Substitutions in a nanobody against a MutS-like N-terminal domain

Our target is a protein from a Phycisphaerales bacterium, annotated as containing a DNA mismatch repair protein MutS-like N-terminal domain. The sequence used here may be just one domain of it.

Target sequence: MSNQVESVVDRLEALKREQGGAVLLFRLGDFYESFGTDALVVSQVCHVGRCSRPRVGWLAGIPYHRLDESVRRLQQAGYRVAVCQQETNEAGERVERWKSY

Starting binder, a nanobody of 120 residues: QVQLQESGGGSVQAGGSLRLSCVASGSTSNIKMRDWYRQAPGKQRELVAGIIGFGLRNYGDFVKGRFTISRDNAKNTVYLQMDSLKPEDTAVYYCAALSRSEDGPYGEYWGHGTQVTVSS

Modelled complex:
Amino acid sequence: MSNQVESVVDRLEALKREQGGAVLLFRLGDFYESFGTDALVVSQVCHVGRCSRPRVGWLAGIPYHRLDESVRRLQQAGYRVAVCQQETNEAGERVERWKSY
Amino acid sequence: QVQLQESGGGSVQAGGSLRLSCVASGSTSNIKMRDWYRQAPGKQRELVAGIIGFGLRNYGDFVKGRFTISRDNAKNTVYLQMDSLKPEDTAVYYCAALSRSEDGPYGEYWGHGTQVTVSS
């Protein structure tokens, strides 16, 4: 295991490339959370609050029950959306699953 | 709404290892970030390691591969494995969390700290 770690920003950009440049939303508790520059877009387009923390930049979360409305707004503004969610697979393992909109 | 409690601190000789634990309790389902900070007397508090989202991790520059952050979500616990300890790692180590209530603002929460002392 390597303790040489990419910055959080670099890791988020890599994930964003893997999802075709989509705005990334992560299901964390009762929210779909966005980070960095995606958080600015989500805050502005979906009218949700945001905060700033040094090592991640911006955070903005969409309440879980407002996902469909929020994706619609993002798509109308010209963004693609990818959602990451942890699920339990058929073998009983916790895995991350991505869904594109 | 979130309470954090560190444990696992103590005294060790240079080159040794310690494992710190931070248990979160209360309203923990909406935690977005779990971090370790440290503060030596007369110095500013500095980031040691953090976990964001499902597992995005980062470390302070001074760590240089010696420390590893991990978590056990079932126990609401994060760990800091500290190897190859040096006297300059002597400090109080604090865990912190960033969380949010539904439709509320983000809030920061801190533990009370655990002392780590590394002797030469």

Numbering runs sequentially along each chain and follows no antibody scheme. The site on the target combines hydrophobic strand residues (Phe26, Leu28, Phe31, Phe35, Val56, Leu59) with a helix bearing Val8, Arg11 and Leu12. Among them lie the acidic Asp30 and Glu33 and the basic Arg50, Arg53 and Arg55. Every structure and every effect on binding here is a computed estimate, and none has been measured.

Each mutant is made from, and compared with, the incumbent, meaning the best design so far. At first that is the starting nanobody.

1. Is predicted binding lower or higher after p.Arg57Thr? Neither; it is essentially the same, and the incumbent stays. In CDR2, binder Arg57 only grazes target Val8. Thr57 makes a backbone hydrogen bond to target Arg11, with no evident benefit, which suggests that little depends on this side chain.

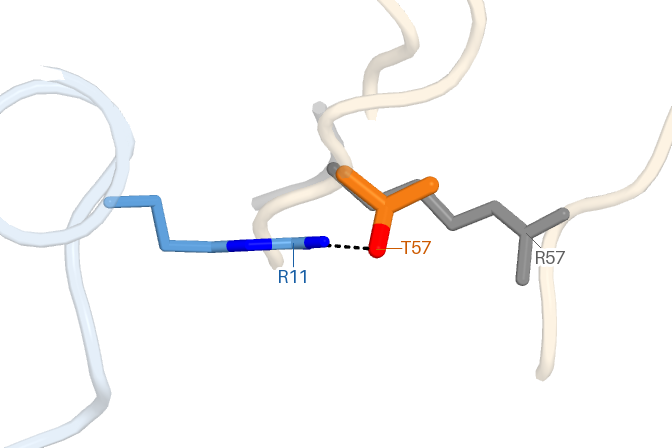
The p.Arg57Thr substitution beside target Arg11, with the old side chain in gray, the new one in orange and the target in blue. Here and below, any dashes link polar atoms that lie close in one sampled model; the discussion ignores those that don't recur across predictions.

2. What does p.Lys32Asp + p.Phe54Leu + p.Ser101Met do to recognition of the target? Predicted recognition suffers badly, and none of these is kept. In the incumbent, CDR1 Lys32 forms a salt bridge with target Glu33 and a hydrogen bond to the backbone of Leu28. CDR2 Phe54 lies against target Phe26, Leu28, Cys84, Gln85, Gln86 and Glu96, while CDR3 Ser101 just brushes target Phe31. The mutant cannot be placed reliably, so we have no new contacts to read. Aspartate may repel Glu33, and leucine may cover less surface, but we cannot apportion the blame.

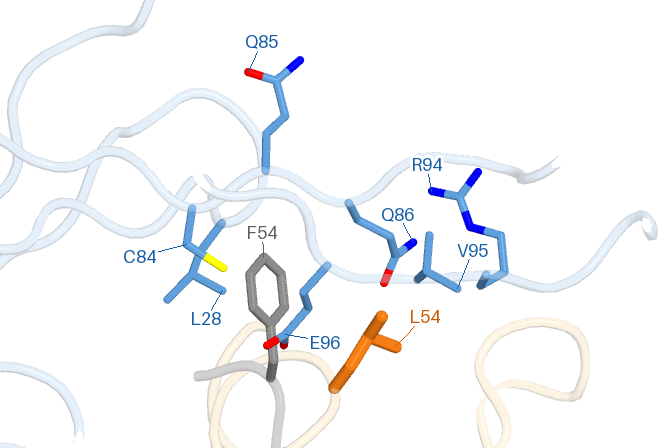
The p.Phe54Leu substitution, with target residues including Leu28, Cys84, Gln86 and Glu96.

3. A quick check on p.Tyr106Asp: gain, loss or wash? A large predicted loss, so tyrosine stays. Binder Tyr106, in CDR3, rests against target Glu33, Arg50, Cys51 and Leu59, and hydrogen-bonds to Glu33 and the backbone of Ala60 and Gly61. Asp106 scarcely reaches Cys51. Binder Arg100 trades its bond to target Gly61 for a salt bridge with Glu33, and binder Lys32 lets go of target Leu28. Aspartate is probably too short to replace a ring that both fills space and positions a hydroxyl.

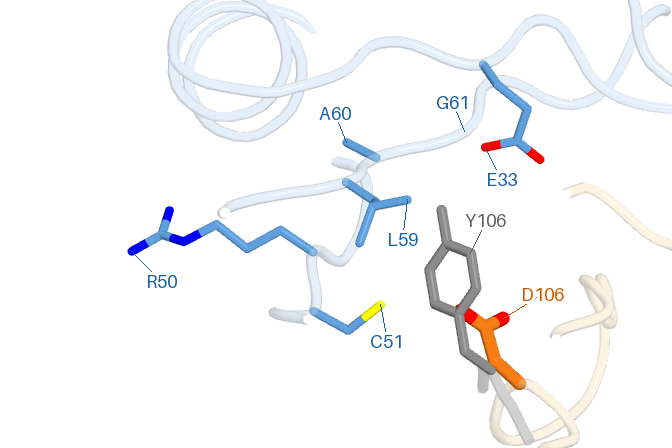
The p.Tyr106Asp substitution among target Glu33, Arg50, Cys51, Leu59, Ala60 and Gly61.

4. Is the p.Ser101Thr mutant expected to bind more tightly than the incumbent? No, predicted binding is essentially unchanged, and serine remains. Either residue at this CDR3 position only skims target Phe31, so the added methyl group seems to have little to engage.

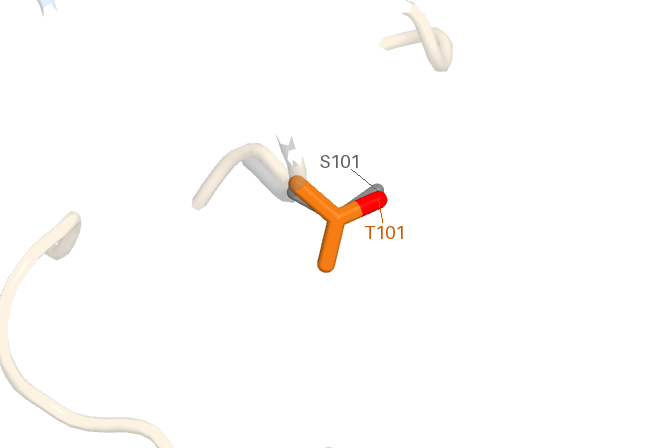
The p.Ser101Thr substitution, with no target residue near enough to be drawn.

5. Does p.Arg57Pro + p.Ser101Val + p.Tyr106Leu lower or raise predicted binding? It lowers it greatly, and the mutant is dropped. Binder Pro57 grazes target Glu6 where arginine grazed Val8, and binder Val101 has no lasting contact. Leu106 retains only target Cys51 from the tyrosine's neighbors and has no side-chain group for hydrogen bonding. Binder Arg100 again switches from target Gly61 to Glu33. Given mutant 3, losing tyrosine is the likeliest cause, although the other substitutions may contribute.

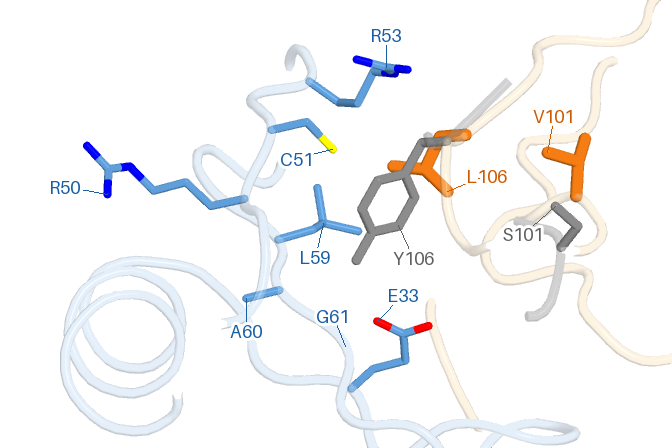
The p.Tyr106Leu + p.Ser101Val substitutions, with target residues including Glu33, Cys51 and Leu59.

6. How should we expect p.Met33Arg to affect recognition? It is predicted to suffer severely, so the incumbent stands. Binder Met33, in CDR1, leans on target Arg53, whereas the arginine mutant yields no trustworthy arrangement of the complex. A plausible reason is that a positive charge is unwelcome so near target Arg53 and Arg55.

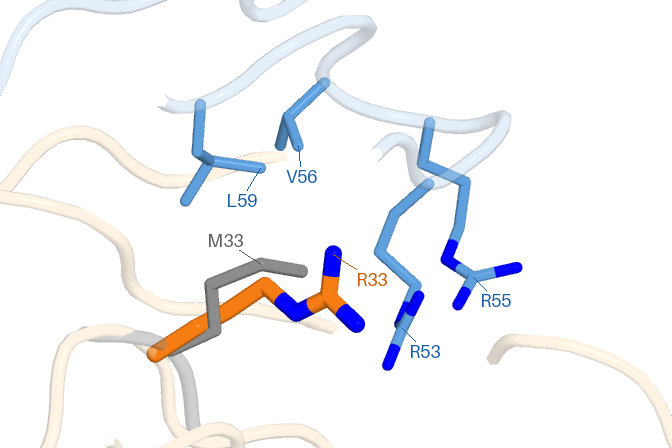
The p.Met33Arg substitution near target Arg53, Arg55, Val56 and Leu59.

7. Is p.Glu108Asp a gain, a loss or a wash? A predicted gain, and this mutant becomes the incumbent. Both acids at this CDR3 position form a salt bridge with target Arg53. Aspartate is one methylene shorter and may hold that bridge with less flexibility to give up. Yet the only new contact brings binder Glu102 near the like-charged target Asp30, so the contacts alone do not explain the gain.

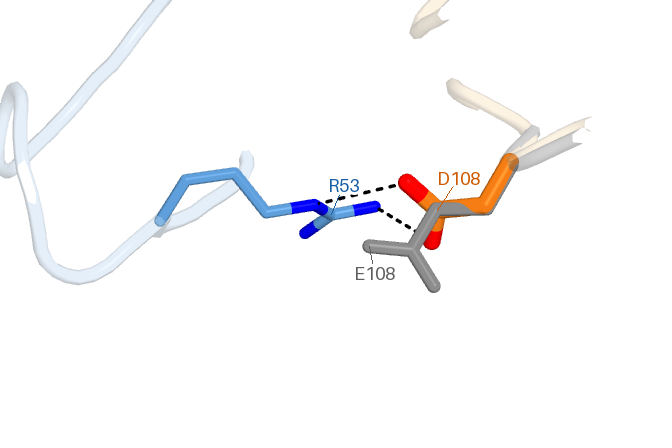
The p.Glu108Asp substitution beside target Arg53.

8. Does p.Met33Ile tighten binding in the model? No, it is essentially unchanged, and we keep methionine. In the current incumbent, binder Met33 only brushes target Arg55, Val56 and Leu59. Ile33 sits more fully against Arg53 and Leu59, to no clear advantage. This position apparently accepts another hydrophobic side chain far more readily than arginine.

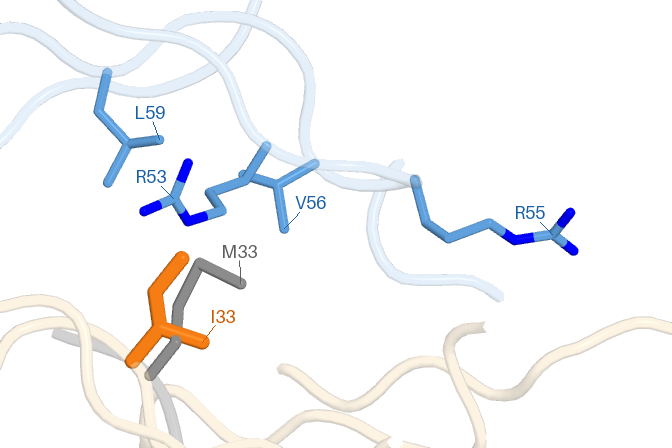
The p.Met33Ile substitution near target Arg53, Arg55, Val56 and Leu59.

9. Is predicted binding lower or higher after p.Arg100Ile? Lower, so arginine stays. Binder Arg100, in CDR3, lies along target Phe31 and hydrogen-bonds to the backbone of Gly61. Isoleucine preserves the Phe31 contact but loses the bond. Binder Glu102 also moves away from target Asp30, but that relief seems not to repay the loss of arginine's long, polar reach.

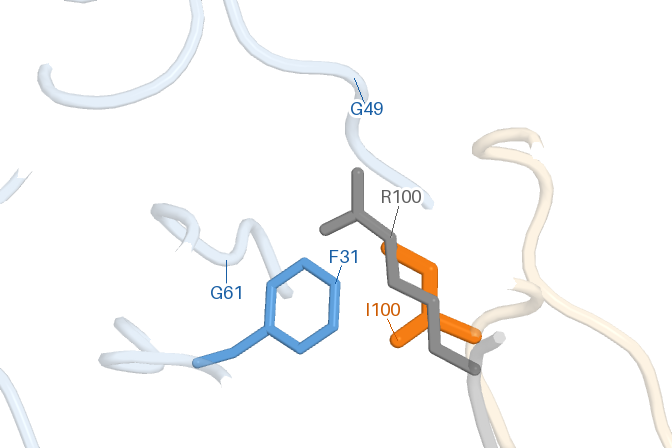
The p.Arg100Ile substitution with target Phe31, Gly49 and Gly61.

10. What happens to recognition with p.Asn30Ile? In the prediction it suffers greatly, and the substitution is discarded. Binder Asn30, in CDR1, nestles against target Asp30 and Phe31, hydrogen-bonding to both the side chain and backbone of that aspartate. Ile30 makes no stable contact. Binder Lys32 also loses its salt bridge to target Glu33, and binder Tyr106 its bond to target Ala60. The small amide probably helps to hold neighboring contacts in register.

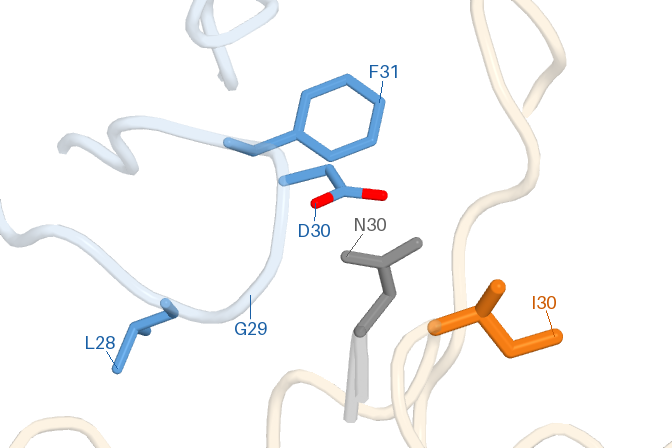
The p.Asn30Ile substitution beside target Leu28, Gly29, Asp30 and Phe31.

11. Gain, loss or wash for p.Tyr106Lys? A large computed loss, leaving the incumbent in place. Binder Tyr106 links target Glu33 with the Ala60 and Gly61 backbone, but with lysine the model finds no dependable placement. Although lysine could in principle pair with Glu33, it lacks the ring and would bring positive charge near target Arg50 and Arg53. Either might matter.

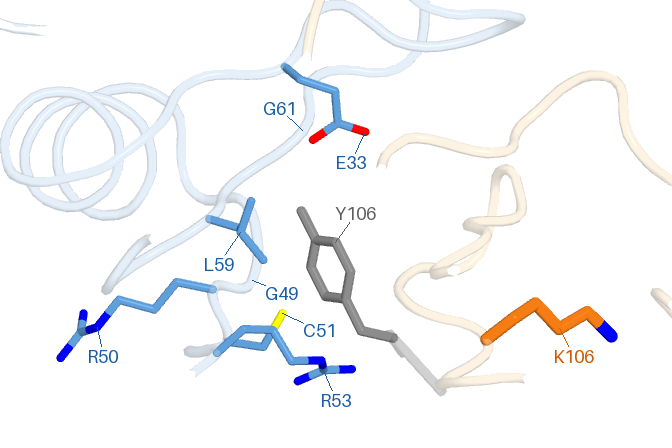
The p.Tyr106Lys substitution, with target residues including Glu33, Arg50, Arg53 and Leu59.

12. Should the p.Tyr106Arg mutant bind more tightly than the incumbent? No; predicted binding is far weaker, and tyrosine is retained. Binder Arg106 holds none of the tyrosine's contacts steadily, and binder Arg100 once more leaves target Gly61 for Glu33. Acidic, basic and, alongside other substitutions, aliphatic replacements all fare poorly, suggesting that this spot favors tyrosine's combination of shape and hydrogen bonding.

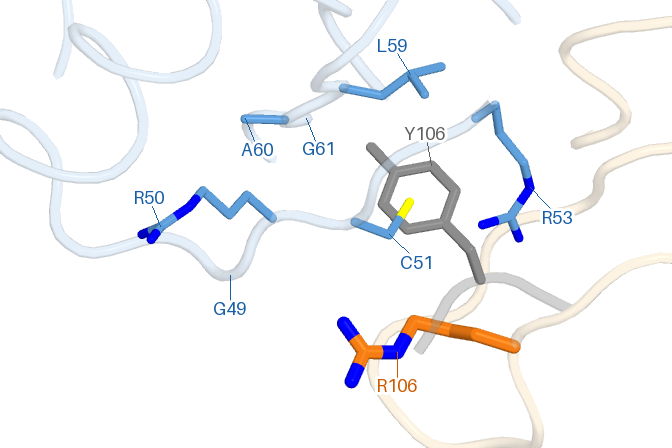
The p.Tyr106Arg substitution, with target residues including Arg50, Cys51, Arg53 and Leu59.

13. Does p.Asn58Tyr leave predicted binding lower or higher? Higher, and it joins Asp108 in a new incumbent. Binder Asn58, in CDR2, touches target Val8 and Arg55 and hydrogen-bonds to the latter. Tyrosine gives up that bond, keeps both neighbors and also reaches target Val56. Binder Ile52 now meets target Leu59, and target Arg55 changes its salt-bridge partner from binder Asp35 to framework Asp61. Broader hydrophobic coverage plausibly outweighs the lost bond.

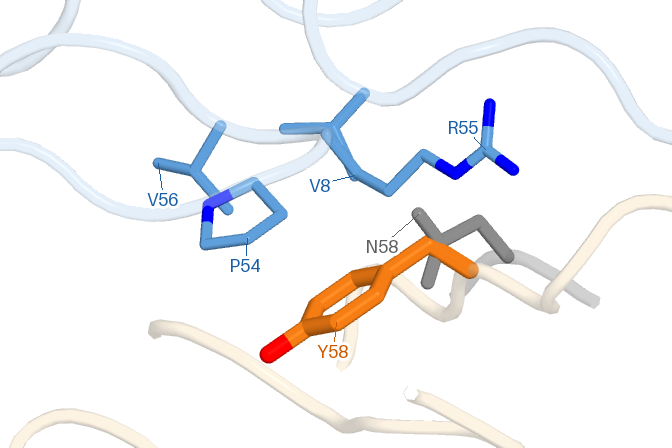
The p.Asn58Tyr substitution with target Val8, Pro54, Arg55 and Val56.

14. How well is the target recognized after p.Lys32Ala? Predicted recognition suffers, so lysine stays. Binder Lys32 supplies a salt bridge to target Glu33 and a hydrogen bond to the Leu28 backbone, whereas alanine only skims Leu28, Glu33 and Leu59. Binder Ile52 and Phe54 also lose touch with target Leu59 and Arg27, respectively. Lysine's length and charge both seem useful here.

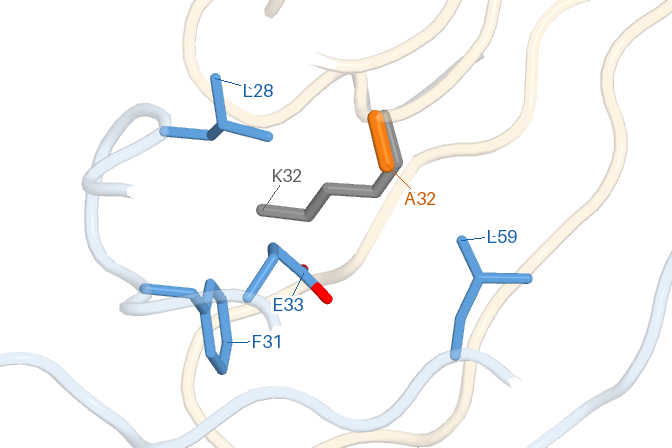
The p.Lys32Ala substitution near target Leu28, Phe31, Glu33 and Leu59.

15. A quick check on p.Gly53Phe + p.Phe54Ile + p.Arg57Thr: gain, loss or wash? A predicted gain, and all three CDR2 substitutions enter the incumbent. Binder Gly53 hardly meets target Leu28, but Phe53 settles against Phe26, Leu28, Glu33 and Phe35. Binder Ile54 keeps only target Phe26 from the broad footprint of Phe54, and Thr57 remains peripheral, near target Val8 and Arg11. Elsewhere, binder Met33 gains target Val56, Lys32 loses its bond to target Leu28, and Ile52 loses target Val8 and Leu59. Moving the ring one position along may fill the hydrophobic patch better, but no substitution can be credited alone.

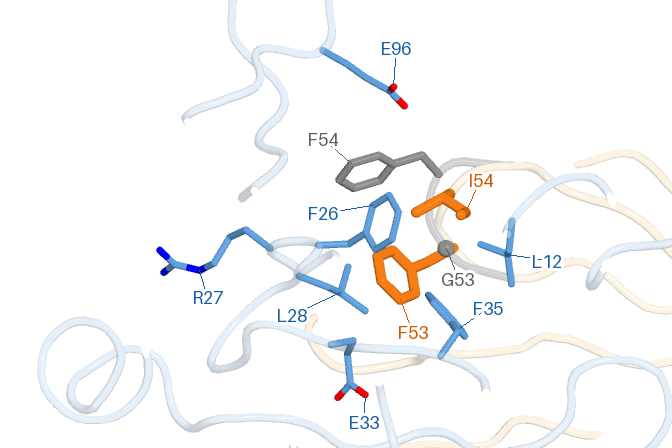
The p.Phe54Ile + p.Gly53Phe substitutions, with target residues including Phe26, Leu28, Glu33 and Phe35.

16. Is the p.Ile54Tyr mutant predicted to bind more tightly than the incumbent? No; computed binding is weaker, and isoleucine stays. Where binder Ile54 meets only target Phe26, tyrosine adds Cys84, Gln86 and Glu96, and hydrogen-bonds to the backbone of Arg27, Cys84 and Gln86. Binder Lys32 even regains its bond to target Leu28. However, binder Ile52 comes away from target Phe35 and Val56. Perhaps a second ring beside Phe53 pulls the loop off that surface. More contacts need not make a better design.

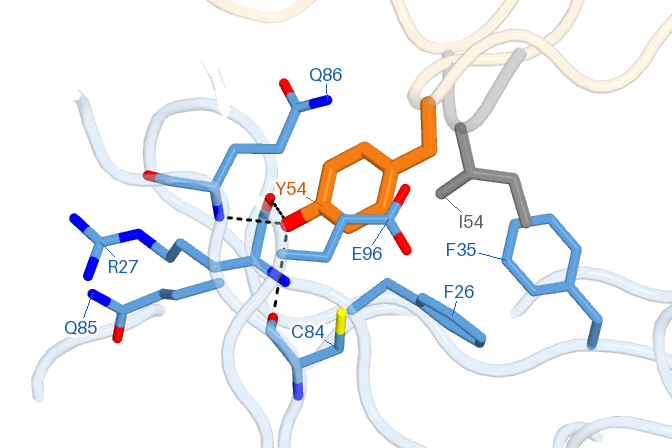
The p.Ile54Tyr substitution, with target residues including Phe26, Arg27, Cys84, Gln86 and Glu96.

The best design overall is mutant 15, which carries p.Gly53Phe + p.Phe54Ile + p.Arg57Thr + p.Asn58Tyr + p.Glu108Asp. It is predicted to be far better than the starting nanobody, and its interface is modelled with confidence.

Final sequence: QVQLQESGGGSVQAGGSLRLSCVASGSTSNIKMRDWYRQAPGKQRELVAGIIFIGLTYYGDFVKGRFTISRDNAKNTVYLQMDSLKPEDTAVYYCAALSRSEDGPYGDYWGHGTQVTVSS

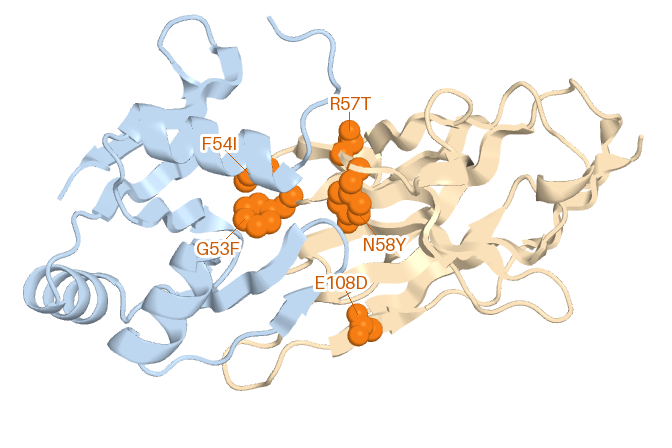
The final complex, with the target in pale blue, the binder in pale orange and the side chains that differ from the start as orange spheres.

So what does this target want from a binder? Around target Asp30, Phe31, Glu33 and Gly61, the predictions favor specific polar partners: an amide at binder position 30, lysine at 32, arginine at 100 and tyrosine at 106. Of these, Asn30 and Tyr106 appear the costliest to replace. They also favor acids opposite the target's arginines, with binder Asp108 preferred to glutamate against Arg53, and binder Asp61 facing Arg55.

Over the target's hydrophobic surface, the predictions favor a CDR2 with Tyr58 against target Val8 and Val56, and with Phe53 flanked by Ile52 and Ile54 across target Phe26, Leu28 and Phe35. Binder position 33 takes methionine or isoleucine, while threonine at 57 or 101 makes little difference alone. The predictions argue against arginine at 33, charged replacements at 106, trading the polar side chains at 30, 32 or 100 for nonpolar ones, and tyrosine at 54 once position 53 holds a ring.